# Varying a nanobody against the phosphocarrier protein HPr

The nanobody studied here covers a patch of bacterial HPr where a helical surface, with exposed hydrophobic side chains, lies beside the edge of a β-strand. All structures and binding effects described below are computed, and none has been measured.

HPr sequence: MQKEIILKSTVGLHAKIASKLVQLATKYSVDVKLYYNDQVVDAKSILGLMSLAIPSGENIKLVANGEQAEIAIDEIVKLLG

Starting nanobody: ELQLVESGGGLVQAGGSLTVSCAASGFTVSDNFVGWSRQAPGKERELVAMITTDGDTYYADTVEGRFTISRDNAKNTLYLQMNSLKPEDTAMYYCVANIVIVEGRRRIRYQYWGQGTQVTVSG

Numbering is sequential along each chain and follows no antibody scheme. Target residues are marked HPr, and all others belong to the nanobody.

At the start, residues from the framework and the three binding loops (CDR1 to CDR3) surround HPr Ile46, Leu47, Met50 and Ser51, while the CDR3 backbone pairs with HPr Asp38 and Val40. Each trial mutates the template, the best design so far, and only mutations that improve on it are carried forward.

## Trial 1: Arg109Trp and Gln111Tyr

Arg109Trp and Gln111Tyr, both in CDR3, give a poorer predicted binder. In the template, Arg109 hydrogen-bonds to HPr Gln39 and Ser51, and Gln111 to the backbone of HPr Ile46 and Leu47. The variant cannot be placed reliably on the target. Bulky rings may fit these polar sites badly, but either mutation could be responsible.

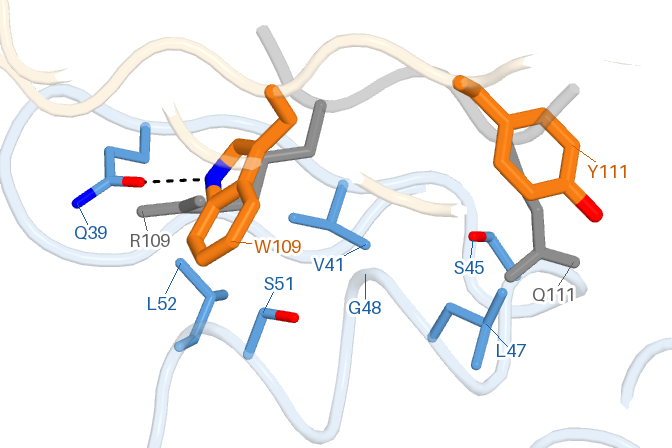
Arg109Trp and Gln111Tyr near HPr Gln39, Leu47 and Ser51, with old side chains gray, new ones orange and target residues blue. Throughout, dashed lines are the polar contacts of just the one model drawn; a bond that most other predictions lack is treated as absent in the text.

## Trial 2: Ala97Thr and Ile108Asp

With Ala97Thr and Ile108Asp in CDR3, computed binding goes down. Ala97 only grazes HPr Leu47, whereas Ile108 rests on HPr Val40. The new binding geometry is uncertain, though a carboxylate would plausibly be a poor neighbour for that valine.

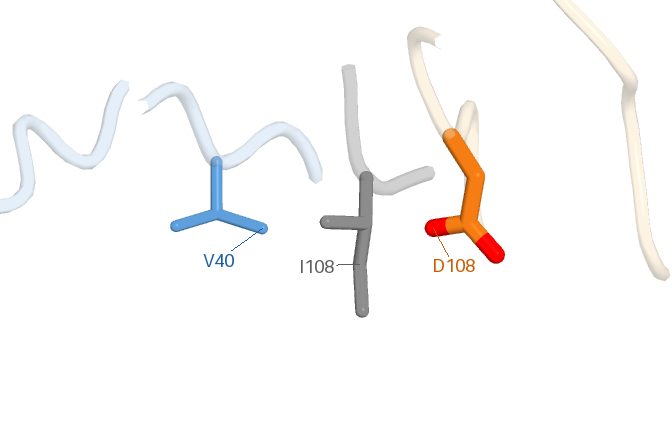
Ile108Asp beside HPr Val40.

## Trial 3: Tyr58Gln and Val96Phe

Tyr58Gln in CDR2 and Val96Phe in CDR3 are together predicted to destabilize the complex. Tyr58 covers HPr Ala15 and Met50, and Val96 meets HPr Leu47. No dependable model of the new complex emerges, so lost aromatic packing and crowding by phenylalanine both remain possible causes.

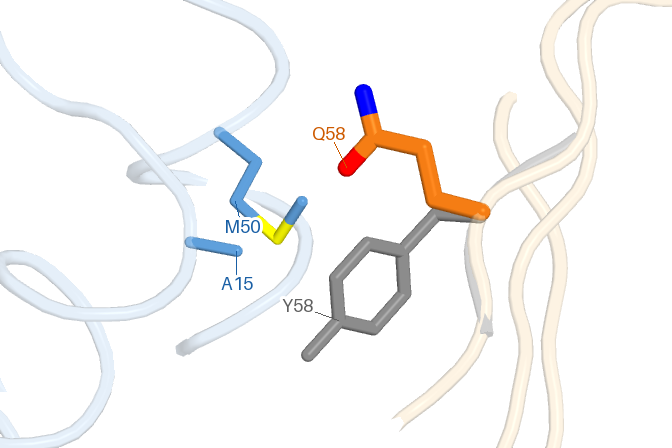
Tyr58Gln near HPr Ala15 and Met50, with the variant overlaid on the template's pose.

## Trial 4: Ala97Met and Gln111Leu

Predicted affinity decreases with Ala97Met and Gln111Leu, and the nanobody's placement becomes unclear. Leucine cannot reproduce glutamine's side-chain hydrogen bonds to the HPr backbone, while methionine adds bulk where alanine hardly reaches the target. Either could contribute.

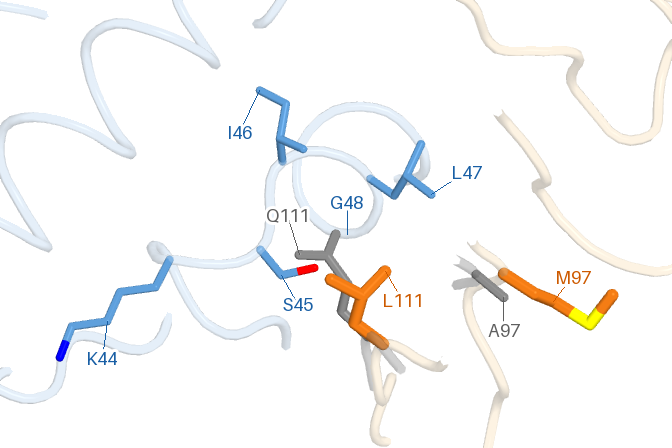
Gln111Leu and Ala97Met near HPr Ser45, Ile46 and Leu47.

## Trial 5: Phe33Tyr and Ile108Val

Phe33Tyr in CDR1 and Ile108Val in CDR3 give a better predicted binder, which becomes the template. Tyrosine lies against HPr Ser51 as phenylalanine does, and the shorter valine draws back from HPr Val40. The added hydroxyl makes no evident hydrogen bond to the target, so the contacts do not explain the gain.

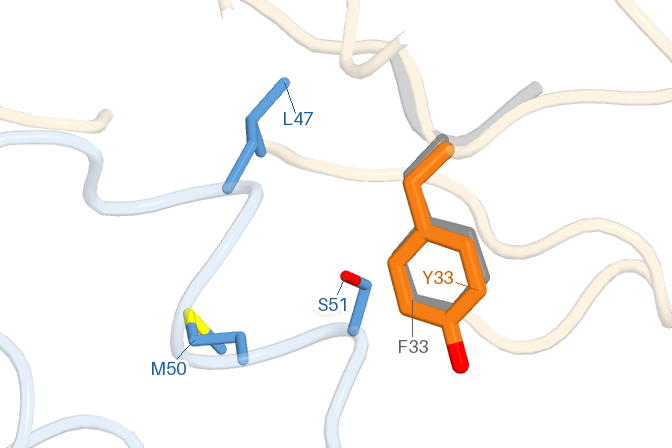
Phe33Tyr near HPr Leu47, Met50 and Ser51.

## Trial 6: Val34Tyr and Arg107His

The combination of Val34Tyr in CDR1 and Arg107His in CDR3 is predicted to be severely damaging. Arg107 bonds to HPr Asp38 and Val40 through its backbone, which histidine could also do. Val34 scarcely meets HPr Leu47, so a large ring there may disturb the nanobody's own packing, although no trustworthy structure is available to check this.

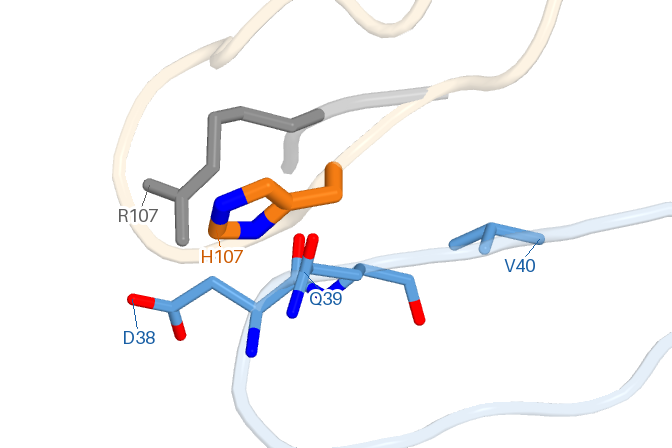
Arg107His near HPr Asp38, Gln39 and Val40, with the variant overlaid on the template's pose.

## Trial 7: Val108Phe and Arg109Trp

Computed binding goes down sharply with Val108Phe and Arg109Trp. Val108 only brushes HPr Val40, but Arg109 combines its hydrogen bonds with packing against HPr Val41, Gly48 and Leu52. The variant's contacts are unresolved; adjacent aromatic rings may keep CDR3 from settling along the strand.

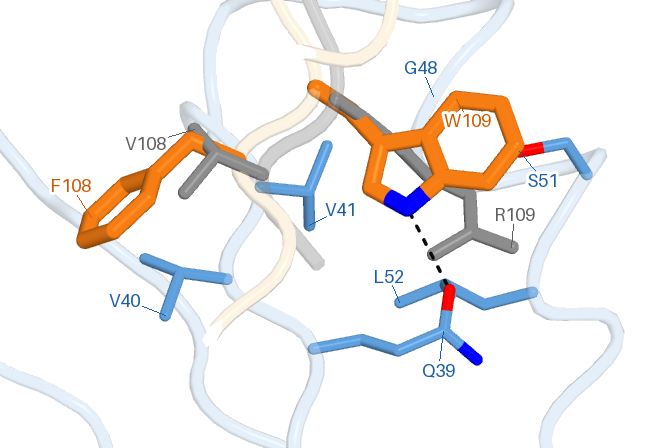
Arg109Trp and Val108Phe near HPr Gln39, Val40, Val41 and Ser51.

## Trial 8: Ala97Leu and Arg109Gln

Ala97Leu with Arg109Gln makes a much poorer predicted binder, with no well-defined binding mode. Glutamine is polar but may not bridge HPr Gln39 and Ser51 as arginine does. Alternatively, leucine may be too large for the alanine's place.

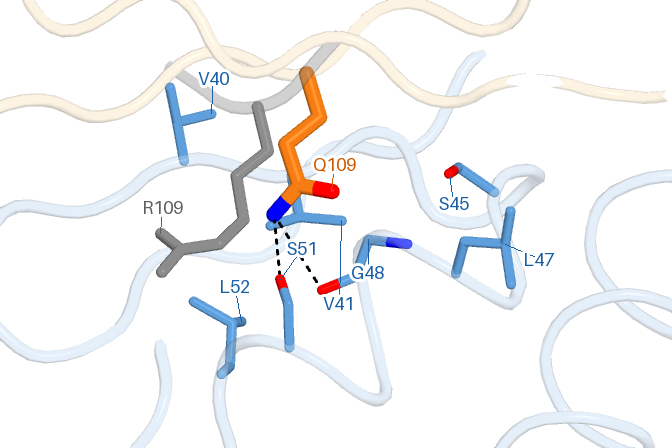
Arg109Gln near HPr Val40, Val41 and Ser51.

## Trial 9: Arg106Leu and Gln111Gly

Arg106Leu and Gln111Gly, both in CDR3, are predicted to destabilize the complex. Position 106 trades packing against HPr Tyr35 and Val40 for contact with HPr Asp38, and sheds a positive charge near HPr Lys61. Arg105 gains a salt bridge to HPr Asp38. Glycine, however, loses the hydrogen bonds to HPr Ile46 and Leu47, which probably outweighs any electrostatic benefit.

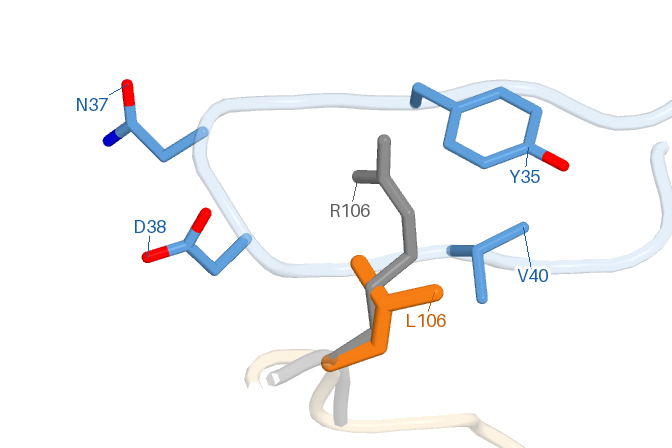
Arg106Leu near HPr Tyr35, Asp38 and Val40.

## Trial 10: Gln111Leu

With Gln111Leu alone, predicted affinity decreases greatly, and the complex can no longer be modelled with confidence. Gln111 sits against HPr Ser45 and bonds to the backbone where a helix begins. Leucine is similar in size but nonpolar, which suggests that the amide is what matters.

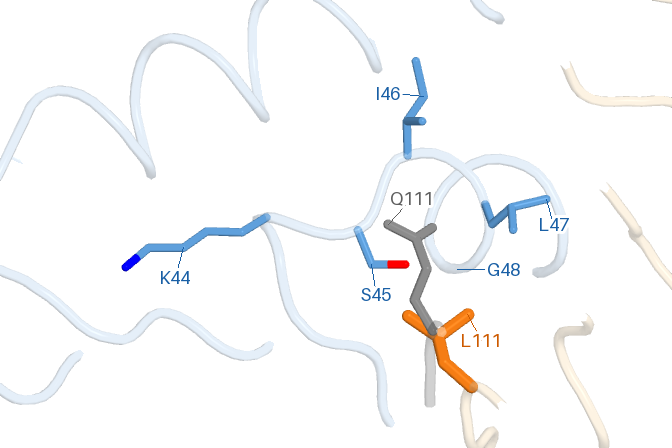
Gln111Leu near HPr Ser45, Ile46 and Leu47.

## Trial 11: Val96Met and Arg107Asn

Val96Met and Arg107Asn are predicted to be tolerated, without a gain, so the template stays. Methionine reaches HPr Ile46 as well as HPr Leu47, and asparagine keeps the backbone pairing. Losses elsewhere, including the contact between Tyr58 and HPr Met50, may offset the added packing.

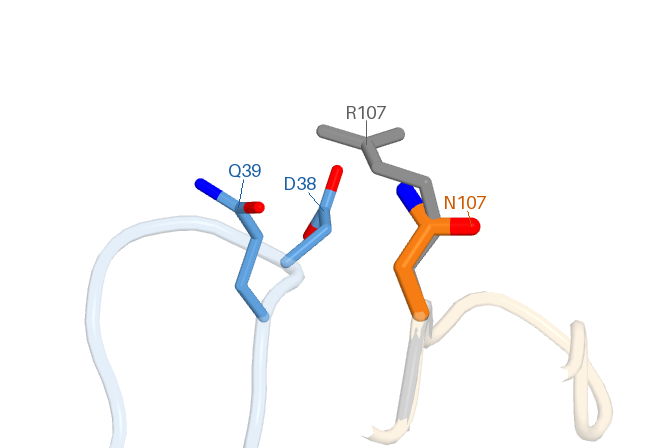
Arg107Asn beside HPr Asp38 and Gln39.

## Trial 12: Met50Ser and Arg106Leu

Computed binding goes up with Met50Ser in CDR2 and Arg106Leu in CDR3, and both enter the template. Leu106 lies against HPr Asp38 and Val40, presumably relieving repulsion from HPr Lys61. Serine largely gives up contact with HPr Leu47 and Met50, but Tyr33 now meets the former and the nanobody's framework Leu47 the latter. Asn98 loses its hydrogen bond to HPr Ser51. Neither mutation can take sole credit.

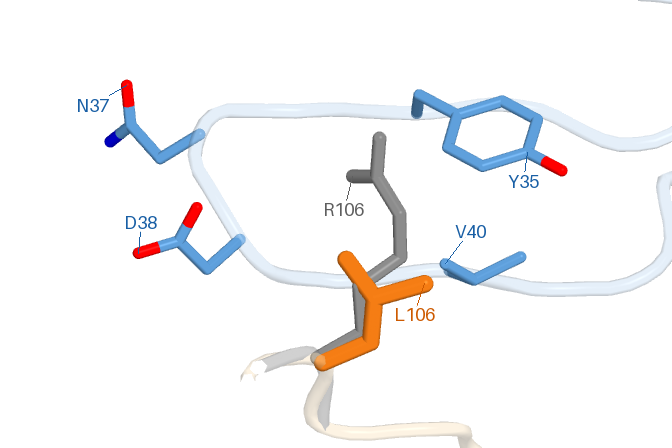
Arg106Leu among HPr Tyr35, Asn37, Asp38 and Val40.

## Trial 13: Val108Ile

Val108Ile, which restores the starting residue, gives a poorer predicted binder. Both side chains make only marginal contact with HPr Val40, so the interface offers no clear reason. The result does suggest that valine contributes to the gain in trial 5.

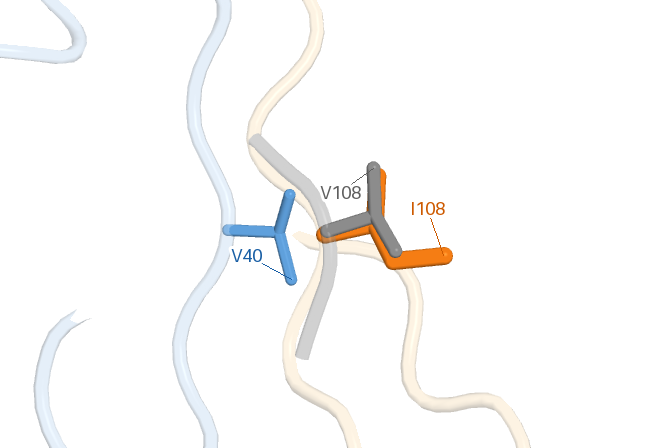
Val108Ile beside HPr Val40.

## Trial 14: Arg109His

Arg109His is predicted to be advantageous and joins the template. Histidine keeps the hydrogen bonds to HPr Gln39 and Ser51, the backbone pairing with HPr Val40 and the contact with HPr Val41, while giving up HPr Gly48 and Leu52. Arg107 gains a salt bridge to HPr Asp38. A compact ring may supply the same polar links with less flexibility to lose on binding.

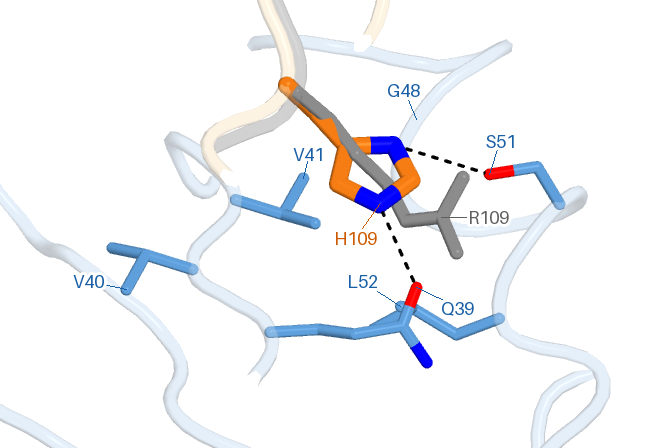
Arg109His near HPr Gln39, Val41 and Ser51.

## Trial 15: Val96Met and Leu106Val

Val96Met and Leu106Val leave predicted affinity about the same and are not kept. Methionine again adds contact with HPr Ile46, Val106 meets HPr Gln39 and Val40, and framework Glu44 gains a hydrogen bond to HPr Gln23. These gains may be cancelled by loss of the Arg107 salt bridge and of packing between nanobody Leu47 and HPr Leu47.

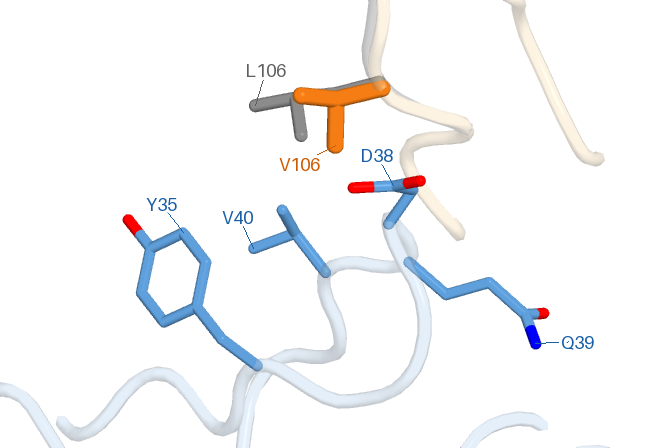
Leu106Val near HPr Asp38, Gln39 and Val40.

## Trial 16: His109Thr

His109Thr is predicted to destabilize the complex greatly. Threonine retains the backbone pairing with HPr Val40 and the packing against HPr Val41, but the hydrogen bonds to HPr Gln39 and Ser51 disappear. It is probably too short to span the gap between strand and helix.

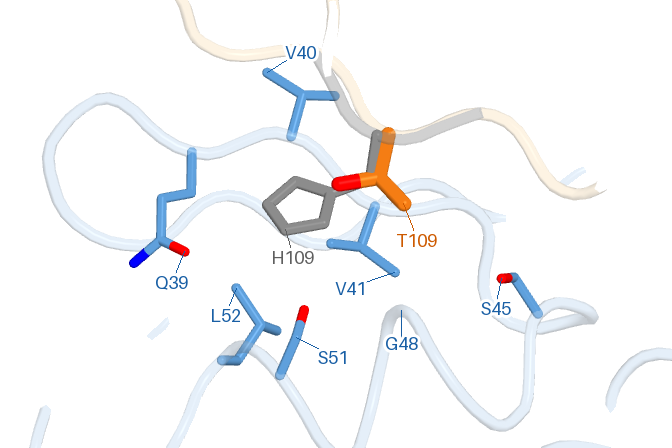
His109Thr near HPr Gln39, Val41 and Ser51.

## Trial 17: Asn98Tyr

With Asn98Tyr in CDR3, computed binding goes down steeply. Asn98 nestles against HPr Leu47, and the variant finds no convincing position on the target. Since several nanobody residues already surround that leucine, the likely problem is lack of room for a ring.

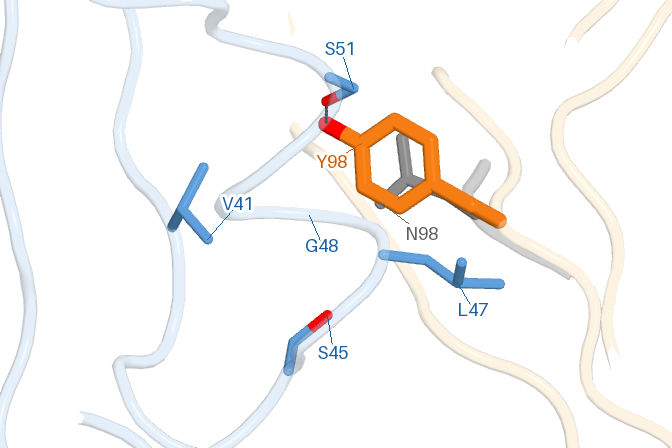
Asn98Tyr near HPr Leu47, Gly48 and Ser51.

## Trial 18: Arg107His

Arg107His is predicted to be roughly neutral, and the template is unchanged. Histidine loses the salt bridge but preserves the backbone bonds to HPr Asp38 and Val40 and the contact with HPr Gln39. The backbone thus appears to matter more than the charge. This also points to Val34Tyr as the problem in trial 6, although the template there differs.

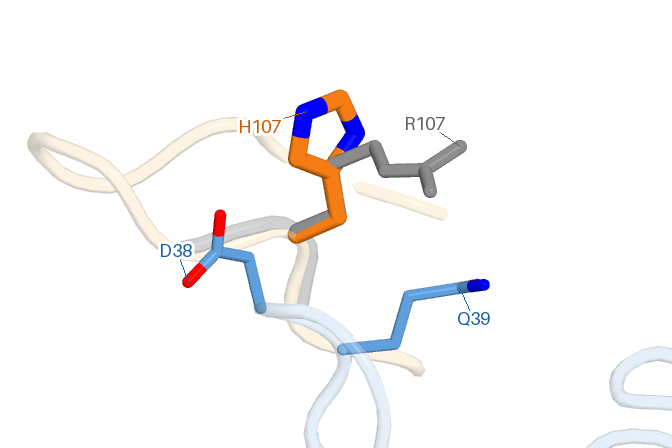
Arg107His beside HPr Asp38 and Gln39.

## Trial 19: Asn98Tyr and Arg107Thr

Asn98Tyr with Arg107Thr yields a far poorer predicted binder. The model is too uncertain to show whether the packing against HPr Leu47 or the strand pairing survives. Asn98Tyr suffices for a large predicted loss in trial 17, so little can be concluded about threonine.

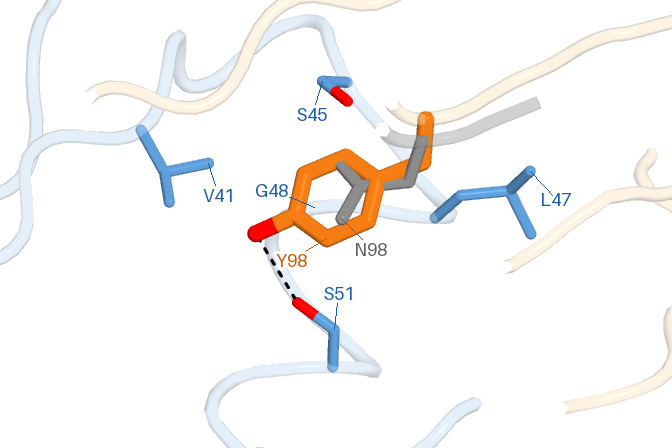
Asn98Tyr near HPr Ser45, Leu47 and Ser51.

## The final design

The best design is the template from trial 14, a far better predicted binder than the start, with a confidently modelled interface. It carries Phe33Tyr, Met50Ser, Arg106Leu, Ile108Val and Arg109His.

Final nanobody: ELQLVESGGGLVQAGGSLTVSCAASGFTVSDNYVGWSRQAPGKERELVASITTDGDTYYADTVEGRFTISRDNAKNTLYLQMNSLKPEDTAMYYCVANIVIVEGRLRVHYQYWGQGTQVTVSG

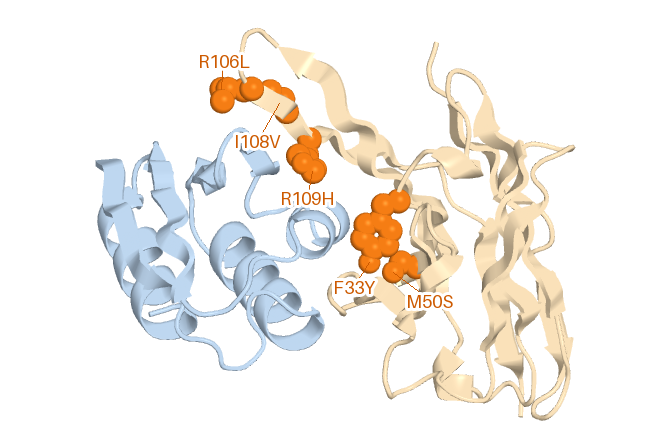
The final complex, with HPr pale blue, the nanobody pale orange and side chains that differ from the start as orange spheres.

## What HPr wants from a binder

The predictions favor a CDR3 that pairs with the backbone of HPr Asp38 and Val40 through positions 107 and 109, supported by polar anchors. Position 109 needs to reach both HPr Gln39 and Ser51, with histidine preferred to arginine. Position 111 needs a hydrogen-bonding side chain, here glutamine, for the backbone of HPr Ile46 and Leu47. The side chain at 107 is more flexible in identity, with histidine tolerated and probably asparagine too.

On the helical patch, the favored design packs Tyr33, Leu47, Tyr58, Val96 and Asn98 around HPr Leu47 and Met50. Valine is preferred to isoleucine at 108, while a small Ser50 and an uncharged Leu106 are favored as a pair.

The clearest changes to avoid are leucine at 111, a short side chain such as threonine at 109, and a bulky tyrosine at 98. Tryptophan at 109 and larger residues at 34 and 97 also accompany predicted losses, though each appears only alongside another mutation.